# Substitutions in a nanobody against a RiboL-PSP-HEPN protein

The target is a RiboL-PSP-HEPN domain-containing protein from Alphaproteobacteria.

Target sequence: MASSRFQDLQARVKELKRMLLPSKFDPTGSYKDPLRVTTRALSFRVLTHAEVETYLEDRVLEVATTALDAWEMNKFVSVVTFHLIGFGGRATDRPPDSLHATEPNKIKQWPSKTLIDDRFSKCVSEFNKRIRLENHGIKEKNIMEMFIPIGFDMGKCDAIFLQAMSNFGEARGAVAHTSGKGHVQKAVDPKDEYTTLQKLIASLEVIDGEFDRLLNASKAPQ

Starting nanobody, numbered sequentially like the target: QVQLQESGGGLVQPGGSLRLSCAASGFTFSIFYMGWVRQAPGEGREWVSAINNIGSTTYYADSVKGRFTIARDNVKNTLYLLMDSLKSDDTAVYYCARVKSGSSPEDFEFIYWGQGTQVTVSS

Here is the predicted structure of the unmutated complex.
Amino acid sequence: MASSRFQDLQARVKELKRMLLPSKFDPTGSYKDPLRVTTRALSFRVLTHAEVETYLEDRVLEVATTALDAWEMNKFVSVVTFHLIGFGGRATDRPPDSLHATEPNKIKQWPSKTLIDDRFSKCVSEFNKRIRLENHGIKEKNIMEMFIPIGFDMGKCDAIFLQAMSNFGEARGAVAHTSGKGHVQKAVDPKDEYTTLQKLIASLEVIDGEFDRLLNASKAPQ
Amino acid sequence: QVQLQESGGGLVQPGGSLRLSCAASGFTFSIFYMGWVRQAPGEGREWVSAINNIGSTTYYADSVKGRFTIARDNVKNTLYLLMDSLKSDDTAVYYCARVKSGSSPEDFEFIYWGQGTQVTVSS
């Protein structure tokens, strides 16, 4: 069964279709007021891209924080915990010679670094910052940055899926970079926009299942 | 240690407004969903509202939808509940709580609680 977050994504896409795309698609792609229809279809692309990106970020961070909850509450360590510490917490510093420094701020952070609770919490916080604030998009590189640190089975991300996600990100980027008078006006068939998105959403069902597997693996046994 | 301290409760007349605050410490506030739970006298705890870690998605119980607004300030590590159009049925102790990660909107679970603040709505 699809996760509640995946169901919410599907519901949001359905609502955006109702709000922005024609209620009936013309098989020829011809519409009255084609500039309005094109503008709404491009708005649909931008807004649904944001919904997909938010869905992925929410699922990834849900897995990460569930692993942290399990550690805080039960001292439980999962494969997710291992991957987050290995990829999320990129600790390259060697321990200092002393925790007592004559120079302020250089050594102050090491007492918290000696405690695994603080290191893991910091790791998850830095991962959250990268995903929410720094890693913008859903192209292959963005997917790698989101999925690998939680131990996602990358075998679920076949080449067709990764290409579809990258194509969607490129298509969204073209709209964002050409706003106003600077963009080339191209006819956009709202049926094609919706159909392409529905195929992408369908391909996310396998991805959603892997998030559920990781989420369950990150929970302490009852 | 996780600490949640509620404030802003009090006595109000029906139709009145209150703003609850919750100061959070001992954990990284900005990565967790937060919520409000209330307990009326003689009743079990009832979830009221929840908000995702960045404040972009909010959830409300049907009994408060349209009247209550949840918000958060991740710089100040503070959770808020703005309560408008208060009714006598809203009388309860209100608790700030951290949402258990991985729980769903249909069945939010909460794992750390404040001491609560009393809200009393009476004529």

All structures and outcomes here are computed predictions, and none has been checked by experiment.

## S101K

What happens when lysine replaces the binder's Ser101 in CDR3?

The design ranks far worse, so the start remains the working design. Ser101 nestles against the target's Thr65 and Thr66, hydrogen-bonds to Thr65 and Asp69, and makes backbone hydrogen bonds with Thr66 and Asp69. The lysine variant cannot be placed reliably, perhaps because a long side chain does not fit this close to the helix.

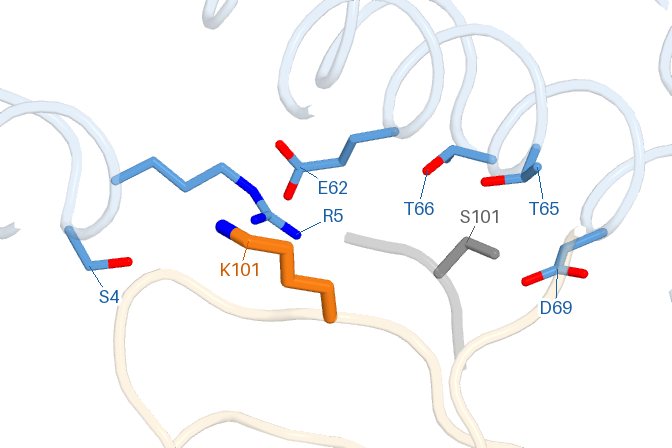
S101K laid onto the earlier pose near target Glu62, Thr65, Thr66 and Asp69, with the old side chain gray, the new one orange and target residues blue. Dashes in these pictures mark polar contacts in a single prediction; the text goes by what most predictions agree on, which may be fewer bonds.

## S101T

How does threonine fare at the same position?

It also ranks far worse, with no dependable pose. Threonine keeps a hydroxyl but adds a methyl group, which may crowd the hydrogen bonds that serine makes with the target.

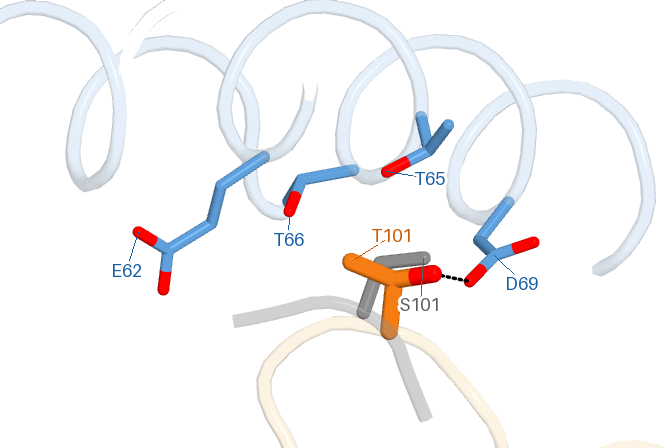
S101T beside target Glu62, Thr65, Thr66 and Asp69.

## F32Q and Y33F

What if the binder's CDR1 takes glutamine for Phe32 and phenylalanine for Tyr33?

The pair ranks worse and is dropped. Phe32 rests against the target's Thr65 and Leu68, while Tyr33 hydrogen-bonds to its Arg5. The variant's placement is uncertain. Losing either the nonpolar ring at 32 or the hydroxyl at 33 could be responsible.

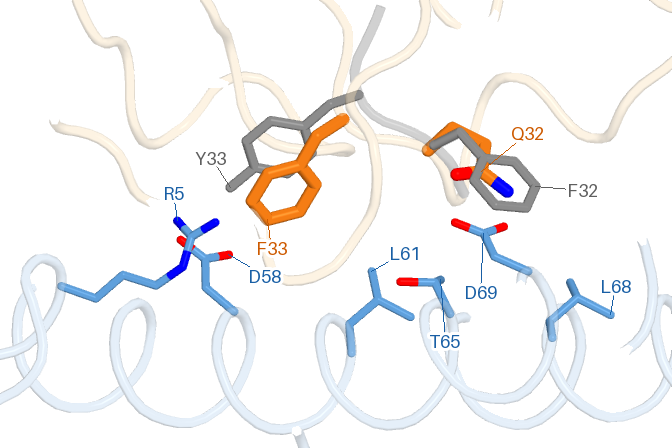
F32Q and Y33F near target Arg5, Thr65 and Leu68.

## P105I

What does isoleucine do in place of the binder's Pro105 in CDR3?

This design ranks better and becomes the working design. Proline only grazes the target's Ser4, whereas Ile105 packs against Ser4, Arg5 and Asp8 and makes a backbone hydrogen bond with Ser4. The gain plausibly comes from a larger nonpolar side chain and a backbone freed from proline's ring.

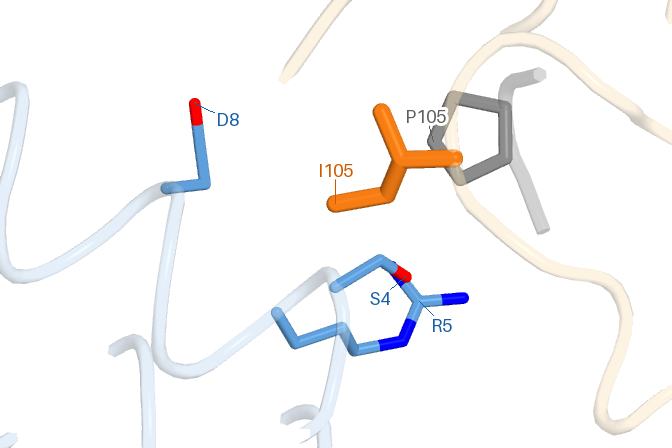
P105I beside target Ser4, Arg5 and Asp8.

## G102R

With Ile105 in place, how does arginine do at the binder's Gly102?

The result ranks far worse, and glycine stays. This CDR3 residue lies just within reach of the target's Glu62, Thr66, Leu215 and Lys219. Arginine could in principle pair with Glu62, but no reliable complex emerges. The loop may need glycine's small size or its backbone freedom.

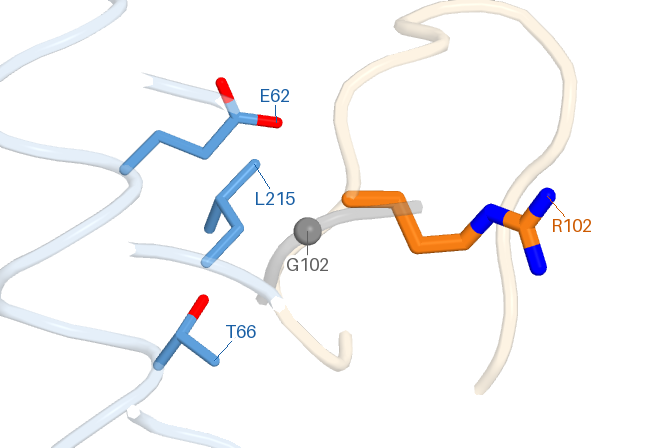
G102R near target Glu62, Thr66 and Leu215.

## S101T alongside Ile105

Does threonine at binder position 101 behave differently now that the loop carries Ile105?

No, it again ranks far worse. Serine's hydrogen bonds to the target's Thr65, Thr66 and Asp69 give way to an uncertain pose, so the added packing at 105 does not appear to compensate.

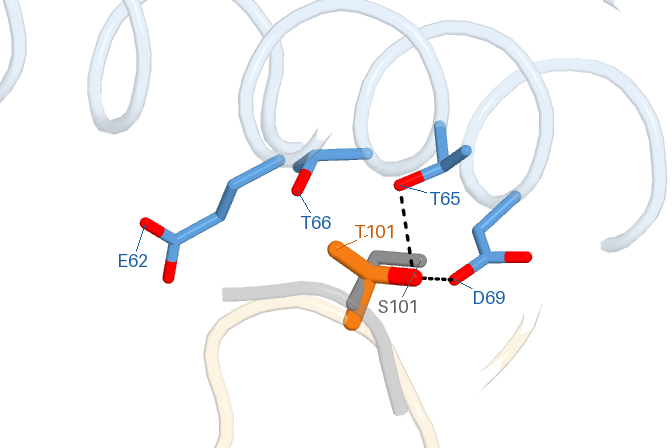
S101T with target Glu62, Thr65, Thr66 and Asp69.

## R98N

What follows when the binder's Arg98, at the base of CDR3, becomes asparagine?

The design ranks far worse and is set aside. Arg98 forms salt bridges with the target's Asp69 and Glu72. Asparagine is neutral and much shorter, so it cannot reproduce them, which probably explains why the variant finds no convincing position on the target.

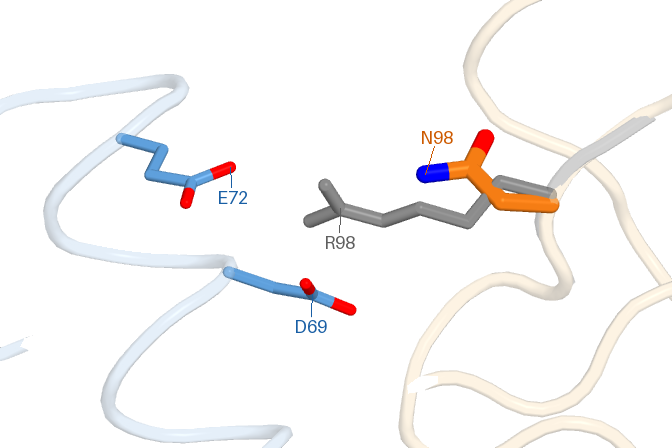
R98N laid onto the earlier pose beside target Asp69 and Glu72.

## I31Y and G102H

How does the binder fare with tyrosine for Ile31 in CDR1 and histidine for Gly102 in CDR3?

Together they rank far worse, and neither is kept. Ile31 fits against the target's Val124, Ser125 and Asn128, while Gly102 skims Glu62, Thr66 and Leu215. Either new ring could be too bulky, but the pose is unreliable and the two effects cannot be separated.

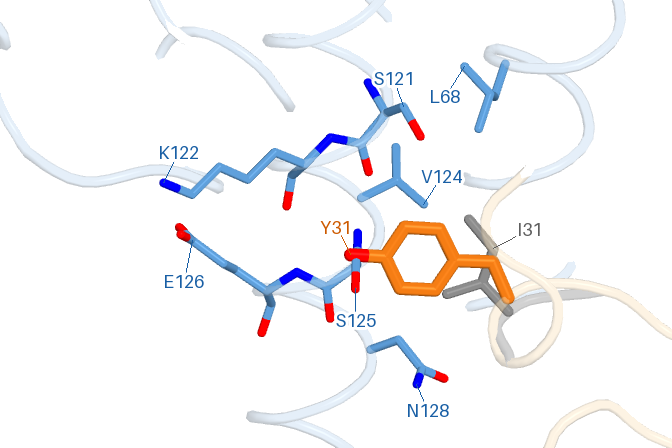
I31Y laid onto the earlier pose near target Leu68, Val124, Ser125 and Asn128.

## T28N and N53D

What comes of changing the binder's Thr28 in CDR1 to asparagine and Asn53 in CDR2 to aspartate?

The combination ranks better and is the new working design. Position 28 moves its hydrogen bond from the target's Ser121 to Ser125. Asp53 keeps the hydrogen bond to the target's Asn128 and turns the one to Arg132 into a salt bridge, adding a complementary charge with little change in shape. Elsewhere, the binder's Tyr33 and Ile105 lose their packing against Arg5 and Asp8, respectively. This comparison alone cannot divide the credit.

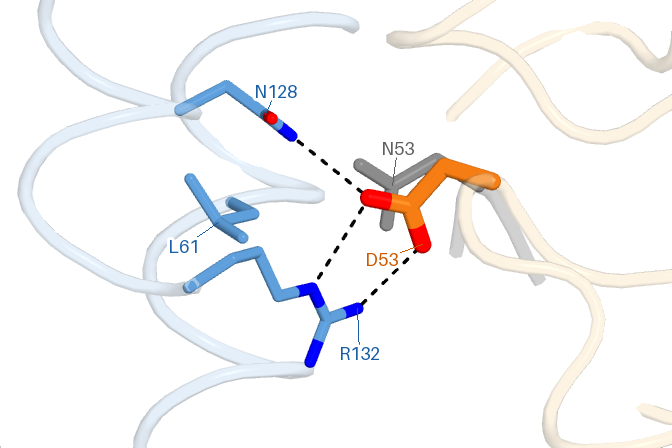
N53D beside target Leu61, Asn128 and Arg132.

## N28T

What if the binder's Asn28 returns to threonine while Asp53 stays?

The ranking is about the same, and the working design keeps Asn28. The hydrogen bond shifts back from the target's Ser125 to Ser121, and either partner seems to serve. That points to N53D as the likely source of the preceding gain.

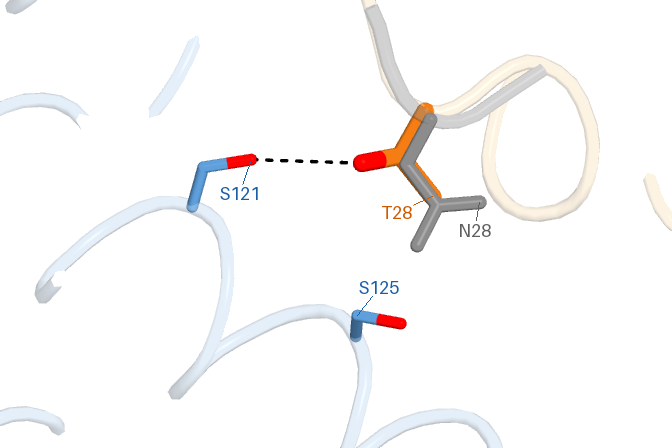
N28T with target Ser121 and Ser125.

## S104Q

How does glutamine compare with the binder's Ser104 in CDR3?

The two rank about level, so serine stays. Both only brush the target's Ser4, which suggests that this side chain contributes little. The binder's Tyr33 regains its packing against Arg5, without a clear benefit.

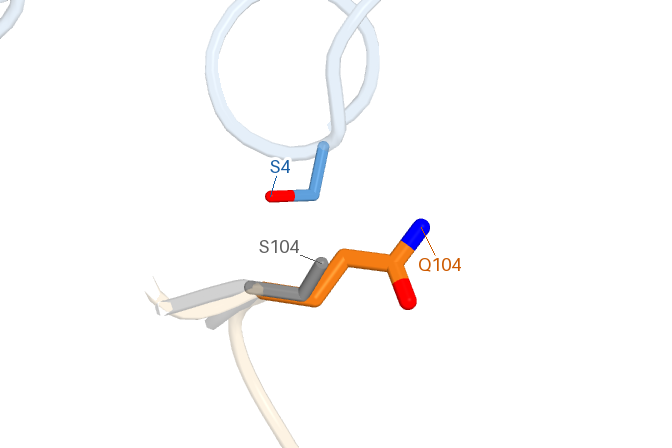
S104Q near target Ser4.

## S101D and S104Q

What happens when S104Q is combined with aspartate at the binder's Ser101?

This design ranks far worse and is discarded. Gln104 still hardly meets the target and made little difference alone, so S101D is the likely cause. Asp101 retains the contacts with the target's Thr65 and the backbone hydrogen bonds, but loses the packing against Thr66 and the side-chain hydrogen bond to Asp69. Its negative charge now sits close to Asp69, where repulsion is expected.

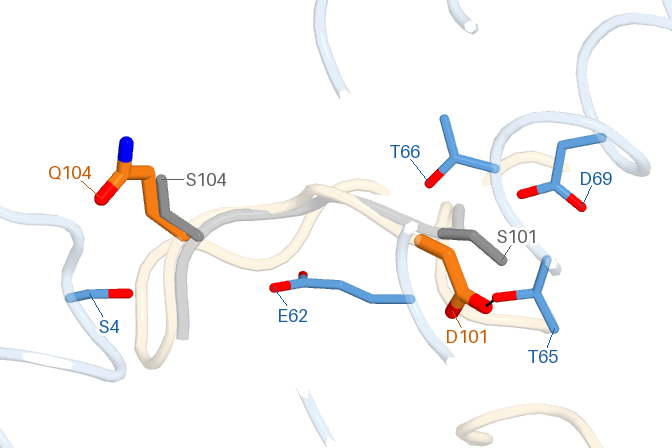
S101D and S104Q with target Ser4, Thr65, Thr66 and Asp69.

## E106T

What is the effect of threonine in place of the binder's Glu106 in CDR3?

It ranks better, and Thr106 joins the working design. Neither residue touches the target steadily, so direct contacts do not explain the gain. The neighboring Ile105 does recover its packing against the target's Asp8. Threonine may settle the loop, or removing a negative charge may help near an acidic surface.

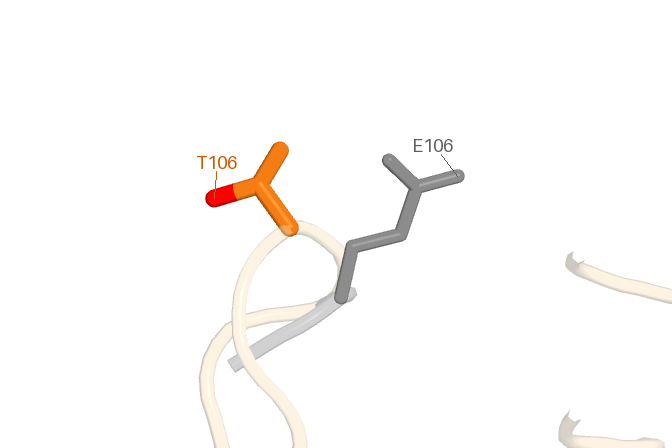
E106T, with no target residue close enough to be drawn.

## G102Y

With Thr106 carried forward, how does tyrosine fare at the binder's Gly102?

The variant ranks far worse and is not kept. Where glycine lightly touches the target's Glu62, Thr66 and Leu215, tyrosine packs against Arg5 and Glu62. Added contact is therefore no guarantee of improvement, and fitting the ring may strain the loop.

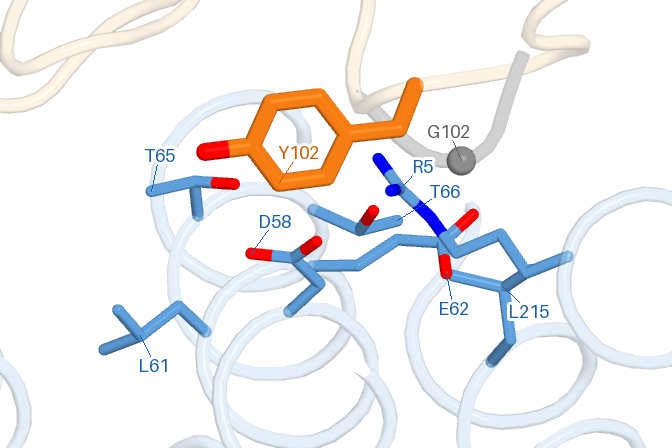
G102Y among target Arg5, Glu62, Thr66 and Leu215.

## G102I

And what about isoleucine at that position?

It too ranks far worse, leaving glycine in place. Ile102 makes only glancing contact with the target's Glu62 and Leu215. The binder's Ser103 gains a backbone hydrogen bond with Ser4, but its Ile105 stops packing against that residue, and its Ser101 loses both the packing against Thr65 and the backbone hydrogen bond with Thr66. A branched residue here seems to displace its neighbors.

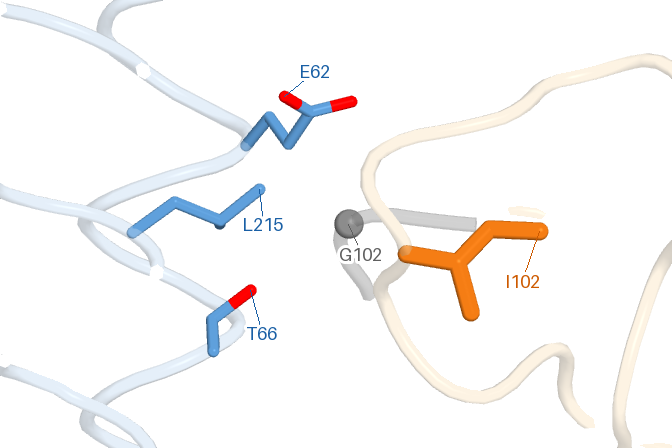
G102I near target Glu62, Thr66 and Leu215.

## S101T alongside Asn28, Asp53, Ile105 and Thr106

How does threonine at binder position 101 do in the current working design?

It ranks worse, though by less than before, and serine stays. Thr101 keeps the hydrogen bonds with the target's Thr66 and Asp69 and adds packing against Glu62, but loses the hydrogen bond to Thr65. The binder also loses the packing of Ile31 against Val124 and Phe32 against Leu68, along with Tyr112's hydrogen bond to Glu72. The extra methyl group may shift how the whole nanobody sits.

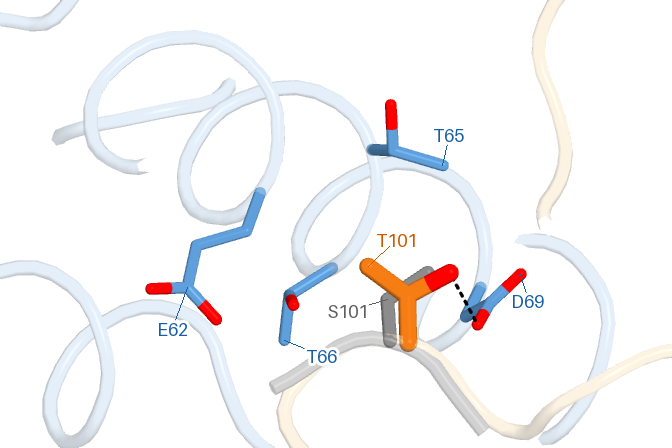
S101T next to target Glu62, Thr65, Thr66 and Asp69.

## T28N, N53D, P105I and E106T together

The best design overall carries these four substitutions. It ranks far better than the start, and its interface is predicted with confidence.

Final sequence: QVQLQESGGGLVQPGGSLRLSCAASGFNFSIFYMGWVRQAPGEGREWVSAINDIGSTTYYADSVKGRFTIARDNVKNTLYLLMDSLKSDDTAVYYCARVKSGSSITDFEFIYWGQGTQVTVSS

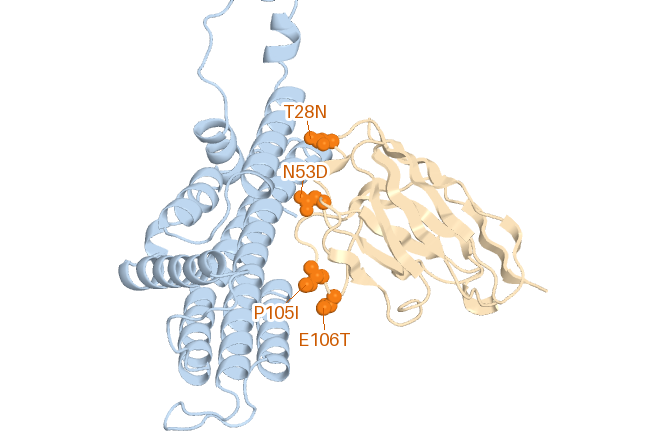
The final complex, with the target pale blue, the binder pale orange and the side chains that differ from the start as orange spheres.

## What this target wants from a binder

The predictions favor a CDR3 that lies close against the target's helical surface. The binder's Ser101 offers a small, neutral hydrogen-bonding residue to Thr65, Thr66 and Asp69, and Gly102 outranks every replacement tried. Arg98 supplies a long, positive side chain for the target's Asp69 and Glu72, while Ile105 adds nonpolar packing against Ser4, Arg5 and Asp8. The binder's Ile111 and Tyr112 also make contact, but neither is varied here.

In CDR2, the predictions favor an acidic residue at 53 facing the target's Arg132, against which the binder's Ile54 also rests. In CDR1, they support keeping nonpolar Ile31 and Phe32 and hydrogen-bonding Tyr33, although these are changed only in paired substitutions. Position 28 accepts threonine or asparagine, 104 accepts serine or glutamine, and 106 does better with threonine than with glutamate.

The changes to avoid, according to these models, are branching or charge at 101, bulk at 102 and loss of the arginine at 98.